Designing a Small Helical Binder for the FlgD Ig-like Domain, Change by Change

The most distinctive feature of this site is a tryptophan on a loop of the target, a broad aromatic surface with nonpolar neighbors on one side and acidic residues not far away. The target is the FlgD Ig-like domain-containing protein from Candidatus Coatesbacteria, and the binder is a 64-residue helical miniprotein. Every structure and every effect described here is a model's prediction: likely, but not tested by experiment.

Target sequence: MMRIAFVLLVVMTPLAWANSMPEITGHGFAYPTPWVCGDGELTFRLETIWELPSPIVFVVIDTAGDEVIRVEGGPAGAQSIYGYSFFFEAVWDGRNADGRLVAPGTYICYVEGVSDSAFRFIVTR

Starting binder sequence: SPAERVAKMAIKYLKKFDDEEVRAYGEDIERRVDSGELSDEEAIKLSFDYADENNLNPVKRAQQ

Structure prediction before any mutation:
């Protein structure tokens, strides 16, 4: 019997990670906010206490909880003056997965795998 | 301030562990900052030193 797939169920590793090590914490925000839809680019930024592997993923959802877009980001270069935090950023043009500019409104952005990273931002006309 | 944000992030990280001793250490640091016993910078150092000493630093642990 070719049951090699069960040997590969060493995916127990994610369970061990979840039980022994929480997600690292972060602080996210966007600028400019409010952002005038289609007027330049919106920047998402994350500060976190340890260096994350790149790329990181900023996830934008609407107030109904539906995913609008995923935006890959990377290191922003600057360190805090205390050397204990790292910055990451991504630039977004305001287009959803279909390539259409999002409607004006309130949106939520968070970073995958980073606790407390969620924040709200406003798109205006 | 930057130090306040970093201290809060470090404390929150420790307080998320299932291990009661680790959570208690984070809570103690938080109380000592709130009371003025520790500066934000001192809280950062204590938190990171504790994480390093107890193999809680995810960067170091991933390198093992």
């Amino acid at each position: 019997m070719m049951r090699i797939a069960f040997v590969l169920l060493v995916v127990m590793t994610p369970l061990a990670w979840a039980n022994s090590m929480p997600e690292i914490t972060g602080h996210g925000f966007a600028y400019p906010t409010p952002w005038v839809c289609g007027d330049g680019e919106l920047t998402f930024r994350l500060e976190t206490i340890w260096e994350l592997p790149s790329p990181i993923v900023f996830v934008v959802i609407d107030t109904a909880g539906d995913e609008v877009i995923r935006v890959e980001g990377g290191p922003a270069g600057a360190q805090s003056i205390y050397g204990y935090s790292f910055f990451f950023e991504a630039v977004w043009d305001g287009r959803n997965a279909d390539g259409r500019l999002v409607a004006p409104g309130t949106y939520i952005c968070y970073v995958e795998g980073v606790s407390d990273s969620a924040f709200r931002f406003i798109v205006t006309r | 301030s930057p130090a306040e944000r970093v201290a809060k992030m470090a404390i929150k990280y420790l307080k998320k562990f299932d291990d009661e001793e680790v959570r208690a250490y984070g809570e103690d640091i938080e109380r000592r900052v709130d009371s003025g016993e520790l500066s934000d910078e001192e809280a950062i150092k204590l938190s990171f030193d504790y994480a390093d000493e107890n193999n809680l630093n995810p960067v170091k642990r991933a390198q093992q």

The tryptophan is W50. In the starting design, the binder's Y13, F48, N57, P58 and V59 all lie against it. Nearby, F17, P58 and R61 of the binder cover target M21. Helix 1 of the binder runs across the site: M9 sits over T25, G26 and I49, while K16 pairs its positive charge with target D116. At the far edge, the binder's P2, A3 and E41 rest on target Y82, and R5 reaches H27 and E47. Each variant below alters two binder residues and is compared with the best design so far.

The first variant makes the changes F17→H and D18→P, in the loop after helix 1. It underperforms the starting design in silico, so the start is kept. F17 rests on target M21 and P22, while D18 only grazes N19. The model cannot place the new interface with confidence, so its contacts are unknown. One possible reason is that histidine, more polar than phenylalanine, is a poorer partner for this nonpolar pair.

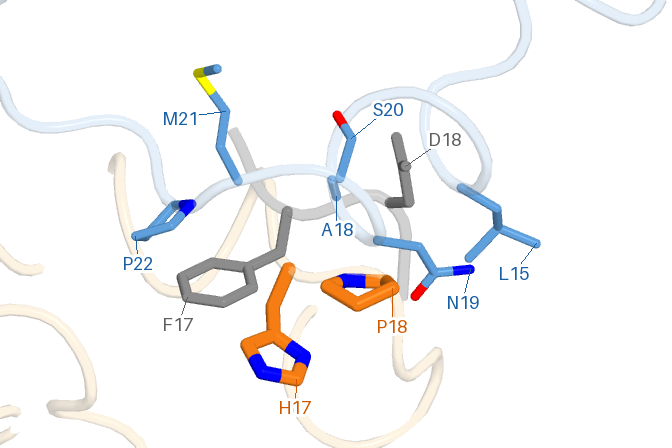
Close-up of F17→H and D18→P near target M21 and P22, with the old side chains in gray, the new ones in orange and the target's residues in blue. Dashes in these pictures mark polar contacts in a single prediction; the discussion ignores those that don't recur across predictions.

The next variant carries P2→L and A3→W, both in the loop at the binder's start. Predicted affinity is lower, and the starting design stays in place. P2 and A3 are small residues that both lie against target Y82. The variant's pose is uncertain, so what L2 and W3 touch cannot be said. The added bulk, above all tryptophan in place of alanine, may be more than this spot can take.

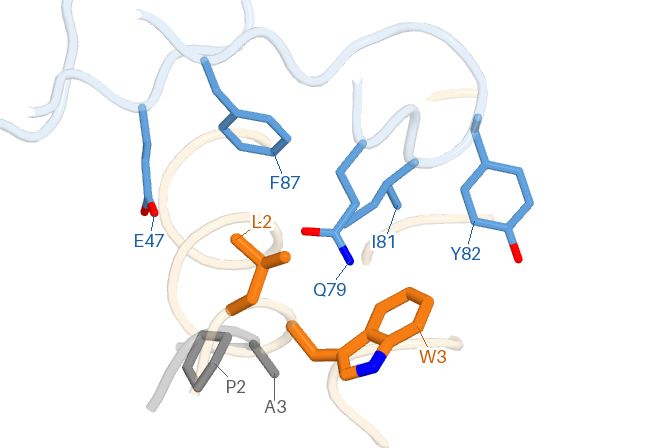
Close-up of P2→L and A3→W beside target Y82.

Now come V6→I and K12→R, both on helix 1. This variant outperforms the starting design in silico and becomes the best design so far. V6 makes only light contact with the target, whereas I6 rests firmly on Y84 and S85. K12 merely brushes T25 and D116, whereas R12 forms a salt bridge with D116. A larger nonpolar side chain and a well-paired charge could both contribute, but the two changes are not separated here.

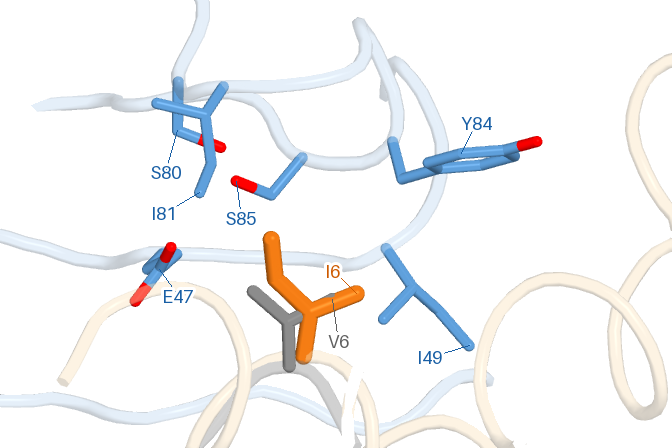
Close-up of V6→I near target Y84 and S85.

With I6 and R12 in place, the following variant makes K45→E on helix 3 and N57→W in the loop before helix 4. Computed binding goes down sharply, and the best design so far is unchanged. K45 has no steady contact with the target, but N57 hydrogen-bonds to W50 and lies against it. The new pose is not reliable. Tryptophan is much larger than asparagine and may not fit where N57 sat, though K45→E could also play a part.

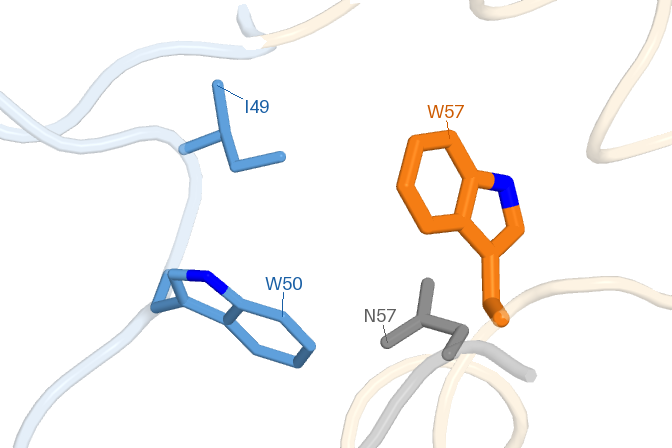
Close-up of N57→W at target I49 and W50.

Two helix 1 positions change next: M9→N and K16→T. The variant falls far behind the best design so far, which is retained. M9 covers T25, G26, E47, T48 and I49, and its backbone hydrogen-bonds to T25. K16 touches P22, T25 and S115 and pairs with D116. No trustworthy pose emerges for the variant. The changes trade a long nonpolar side chain for a short polar one and remove a positive charge near an acidic residue, and either loss might explain the drop.

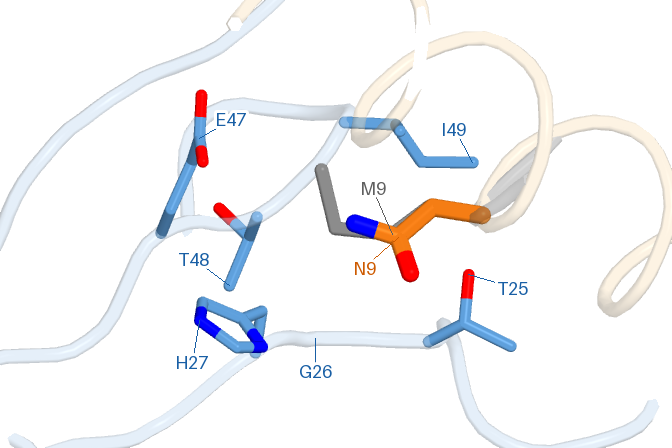
Close-up of M9→N near target T25, G26 and I49, with the variant laid onto the earlier design's pose.

K16→E on helix 1 is then paired with V59→I on helix 4. Predicted affinity is lower, and this variant is not carried forward. E16 still touches P22 and its side chain hydrogen-bonds to the backbone of E23, but it also brings a negative charge close to that acidic residue. The whole pose shifts: R12 now pairs with E23, M9 loses its contacts with T25 and E47, and I59 meets F86 where V59 met W50. Repulsion between like charges probably contributes.

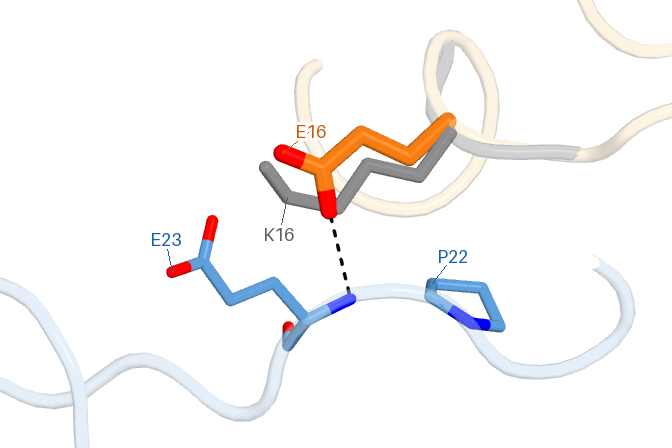
Close-up of K16→E near target P22 and E23, with the old binder laid onto the new pose.

The next pair is F17→H, seen once before, and E41→Y on helix 3. Computed binding drops by a large margin, leaving the best design so far as it was. F17 covers M21 and P22, and E41 lies against Y82. The model gives no dependable placement for either new residue. As before, the greater polarity of histidine may suit M21 and P22 poorly, but the share owed to Y41 is unknown.

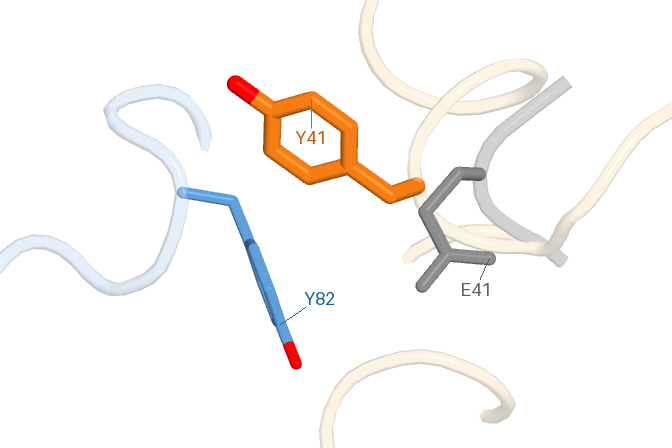
Close-up of E41→Y beside target Y82.

R5→S in the first loop comes together with E41→I on helix 3. This variant underperforms heavily in silico, and the earlier design is kept. R5 touches H27 and forms a salt bridge with the target's E47, while E41 rests on Y82. The predicted interface is too uncertain to read. Serine carries no charge, so it cannot replace the salt bridge, which may account for part of the loss.

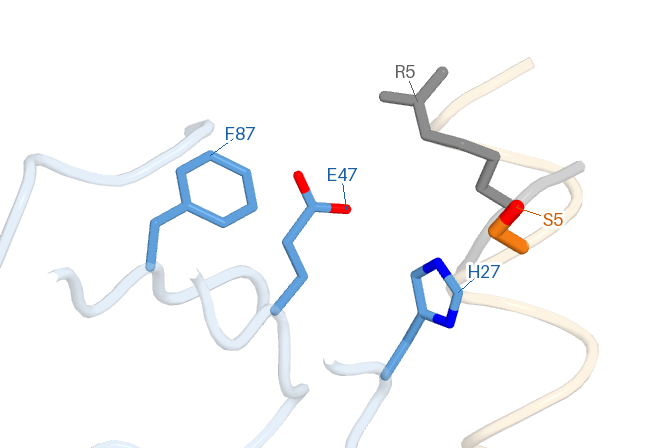
Close-up of R5→S near target H27 and E47.

E41→Y returns, this time with P58→A on helix 4. Predicted affinity is much lower, and the best design so far does not change. P58 sits in the middle of the nonpolar patch, touching M21, I24 and W50 together. The variant's contacts cannot be assigned. Alanine is smaller than proline and likely covers less of that patch, though the change at E41 clouds the comparison.

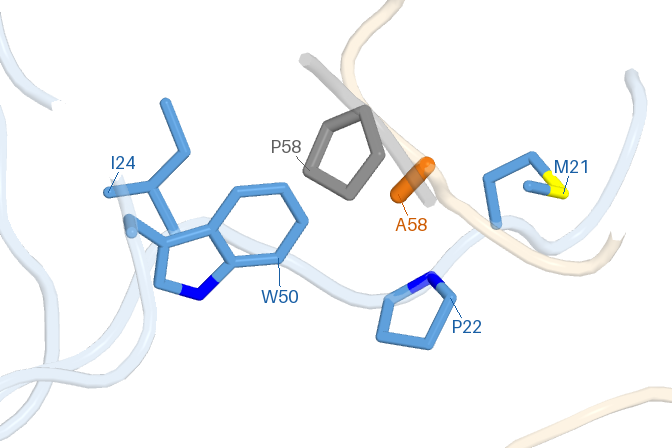
Close-up of P58→A at target M21, I24 and W50.

Another pairing at familiar positions follows: F17→M and E41→F. It ranks far below the best design so far, which remains the reference. F17 lies on M21 and P22, and E41 lies on Y82. Once more the model offers no secure pose. Methionine is nonpolar like phenylalanine, so polarity alone does not explain this result; the loss of the aromatic ring may matter, or the cause may lie at position 41.

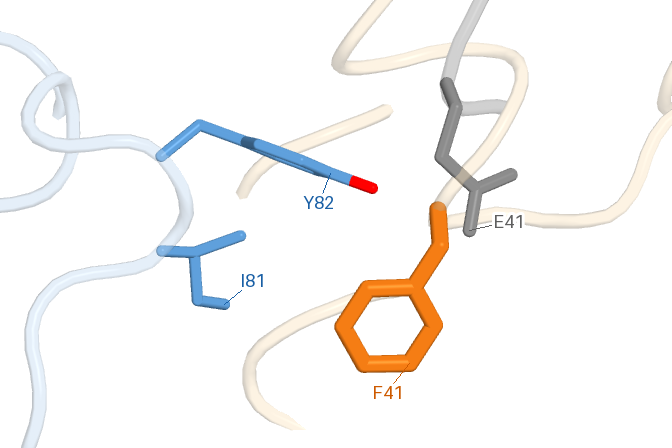
Close-up of E41→F near target I81 and Y82.

Helix 1 and helix 4 change together in I6→P and V59→I. The variant outperforms by a wide margin in silico and is the new best design so far. P6 rests on G83 and Y84, and I59 stays on W50. Around them, A3 gains H27, the backbone of E4 hydrogen-bonds to Y84, and M9 reaches Y84. There are costs: R5 gives up H27 and its salt bridge with E47, and M9 loses its backbone hydrogen bond to T25. The closer fit of the binder's first residues around Y84 may outweigh these losses, but the credit cannot be divided between the two changes.

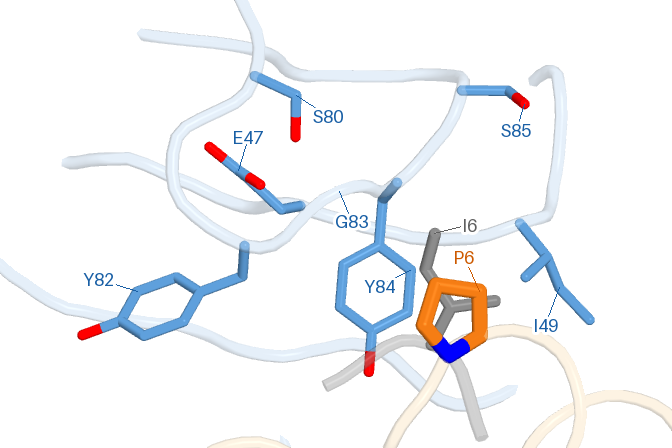
Close-up of I6→P at target G83 and Y84.

On this new background, the next variant makes E27→R on helix 2 and P58→R on helix 4. Computed binding falls steeply, and the change is dropped. Position 27 has no steady target contact before or after. R58 keeps M21 but loses I24 and W50. The pose also moves, costing A3 its contacts with H27 and Y82 and E4 its backbone hydrogen bond to Y84. A charged arginine is probably a poor replacement for proline among nonpolar residues.

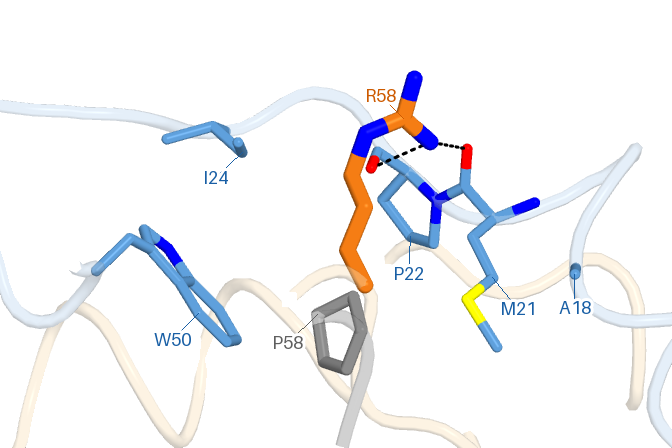
Close-up of P58→R near target M21, I24 and W50.

P58→R appears again, now alongside K45→E on helix 3. The outcome is again a large loss in predicted affinity, and the best design so far holds. Position 45 makes no steady contact in either version, while R58 now has no lasting contact with the target at all. The pose shifts, and the contacts of A3 and E4 at the far edge disappear as before. Here too, the charge and size of arginine seem ill-suited to the patch that P58 fills.

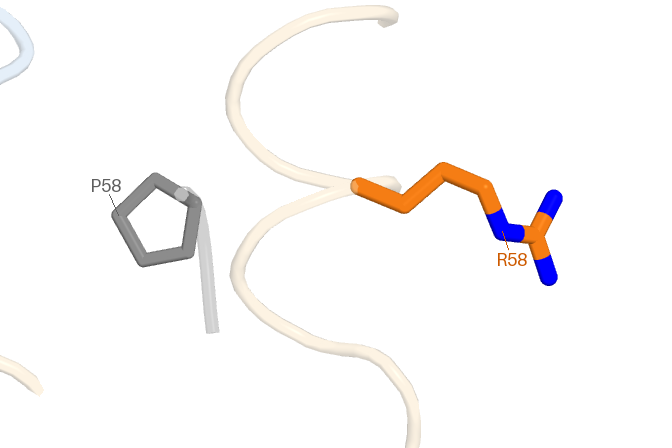
Close-up of P58→R, with the old binder laid onto the new pose and no target residue close enough to be drawn.

R12→K on helix 1 is combined with F48→H on helix 3. The variant performs far worse in silico and is set aside. H48 still covers I49 and W50, and its side chain even adds a hydrogen bond to the backbone of I49. K12, however, has no steady partner where R12 paired with D116. That lost pairing may be important, since the contacts at position 48 do not by themselves explain the decline.

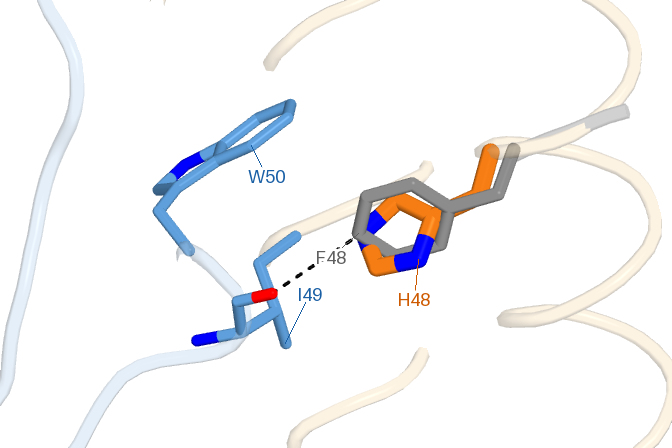
Close-up of F48→H at target I49 and W50.

K45→E and N57→W are now tried together on the newer background. Predicted affinity is again much lower, so the best design so far stays. E45 only grazes Y84, and W57, despite its size, makes just light contact with M21 and W50. The pose shifts, with A3 losing H27, E4 losing its hydrogen bond to Y84, and M9 moving from T25 to T48. Tryptophan may simply be too bulky here, as it gains little from W50 while the rest of the interface is disturbed.

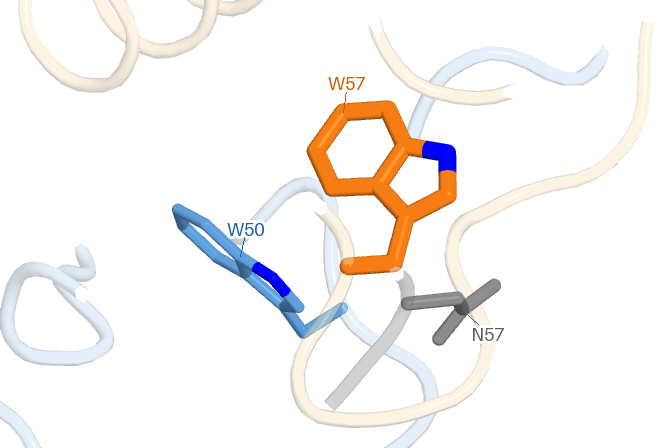
Close-up of N57→W beside target W50.

Next are M9→F on helix 1 and F48→V on helix 3. Computed binding goes down by a large amount, and neither change is kept. F9 holds T25 and Y84 but loses G26 and I49. V48 holds W50 but loses I49, while N57 settles more firmly on W50. Valine is smaller than phenylalanine and has no ring, which may leave I49 and W50 less well covered.

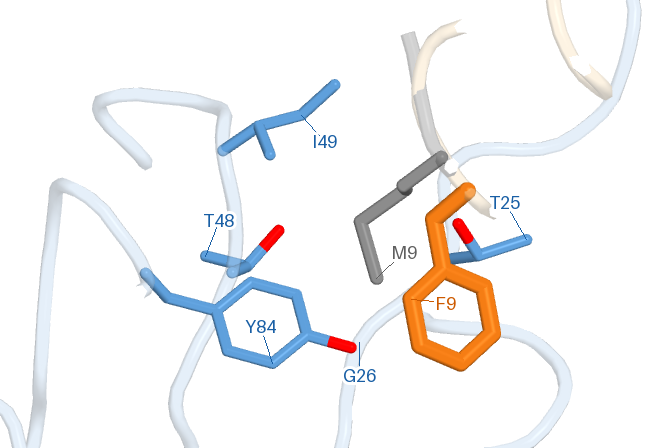
Close-up of M9→F near target T25, G26, I49 and Y84.

Two more helix 1 residues change in R12→A and Y13→V. This variant is predicted to bind far more weakly than the best design so far, which is retained. R12 pairs with D116, and Y13 lies across P22 and W50. The variant has no well-defined pose. Alanine cannot form a salt bridge and valine lacks an aromatic ring, so either loss could be responsible.

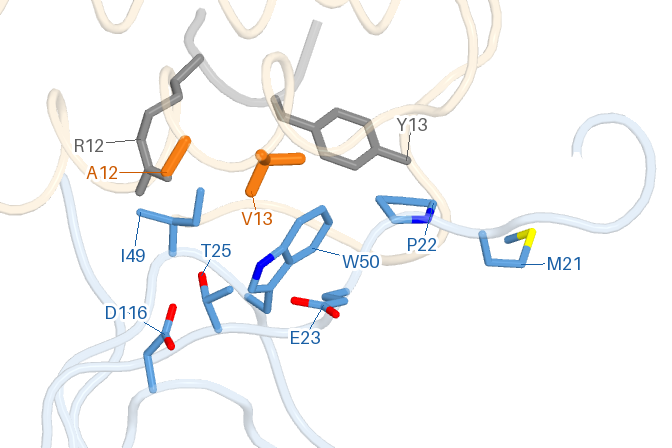
Close-up of R12→A and Y13→V near target P22, W50 and D116.

The last variant makes P6→G and K16→P, both on helix 1. It underperforms by a wide margin in silico, and the best design so far is unchanged. P6 rests on G83 and Y84, and K16 on P22. The model does not settle on a pose for the variant. Glycine has no side chain to cover Y84, and proline at position 16 removes a positive charge, so both changes are plausible causes.

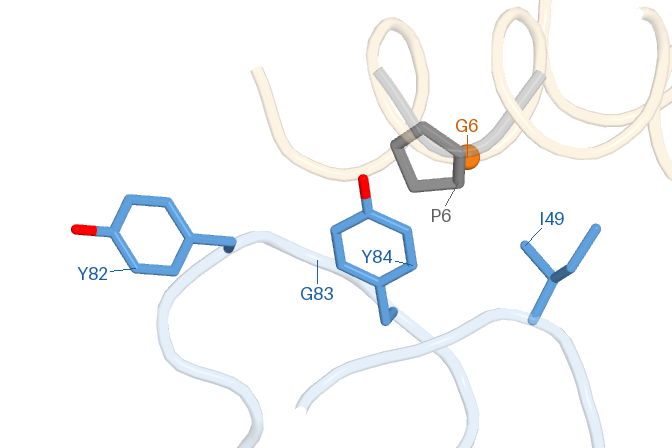
Close-up of P6→G near target G83 and Y84, with the variant laid onto the earlier design's pose.

The overall best is therefore the design with P6, R12 and I59, which is V6→P, K12→R and V59→I relative to the start. It far outperforms the starting design in silico, and its interface is predicted with confidence.

Final binder sequence: SPAERPAKMAIRYLKKFDDEEVRAYGEDIERRVDSGELSDEEAIKLSFDYADENNLNPIKRAQQ

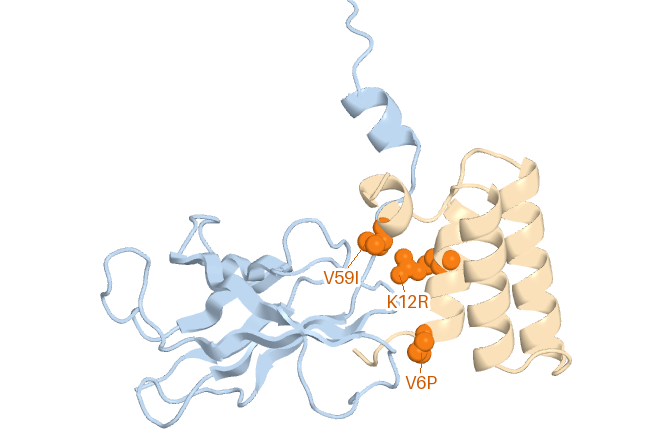
The whole final complex, with the target in pale blue, the binder in pale orange and the side chains that differ from the start as orange spheres.

What does this target want from a binder? Above all, the predictions favor a nonpolar, partly aromatic cover for W50 and its neighbors. F48, Y13, P58 and I59 of the binder supply it around W50, and F17 and P58 extend it to M21. P58 looks especially demanding: both alanine and arginine go with large losses, and arginine does so beside two different partners that make no steady contact. F17 does poorly as histidine or methionine, and N57 as tryptophan, though always in company with another change. I59 appears in both a losing and a winning pair, so its own value remains open.

Helix 1 should also carry positive charge toward the target's acidic residues. R12 pairs with D116, and both lysine and alanine there accompany large losses. K16 is best left as lysine, since threonine, glutamate and proline all come with lower predicted affinity; a negative charge near E23 is a particular risk. M9, long and nonpolar, does better than asparagine or phenylalanine in the pairs tried.

At the far edge, the predictions favor a small A3, the backbone contact of E4, and P6 against Y84. Tryptophan at position 3 and glycine at position 6 both belong to losing pairs. Tyrosine, phenylalanine and isoleucine at E41 do too, so large nonpolar or aromatic groups there are best avoided. The salt bridge from R5 to E47 seems dispensable, because the best design lacks it. Most of these lessons come from paired changes, so single changes at positions 6, 12, 41 and 59 would be the most useful next test.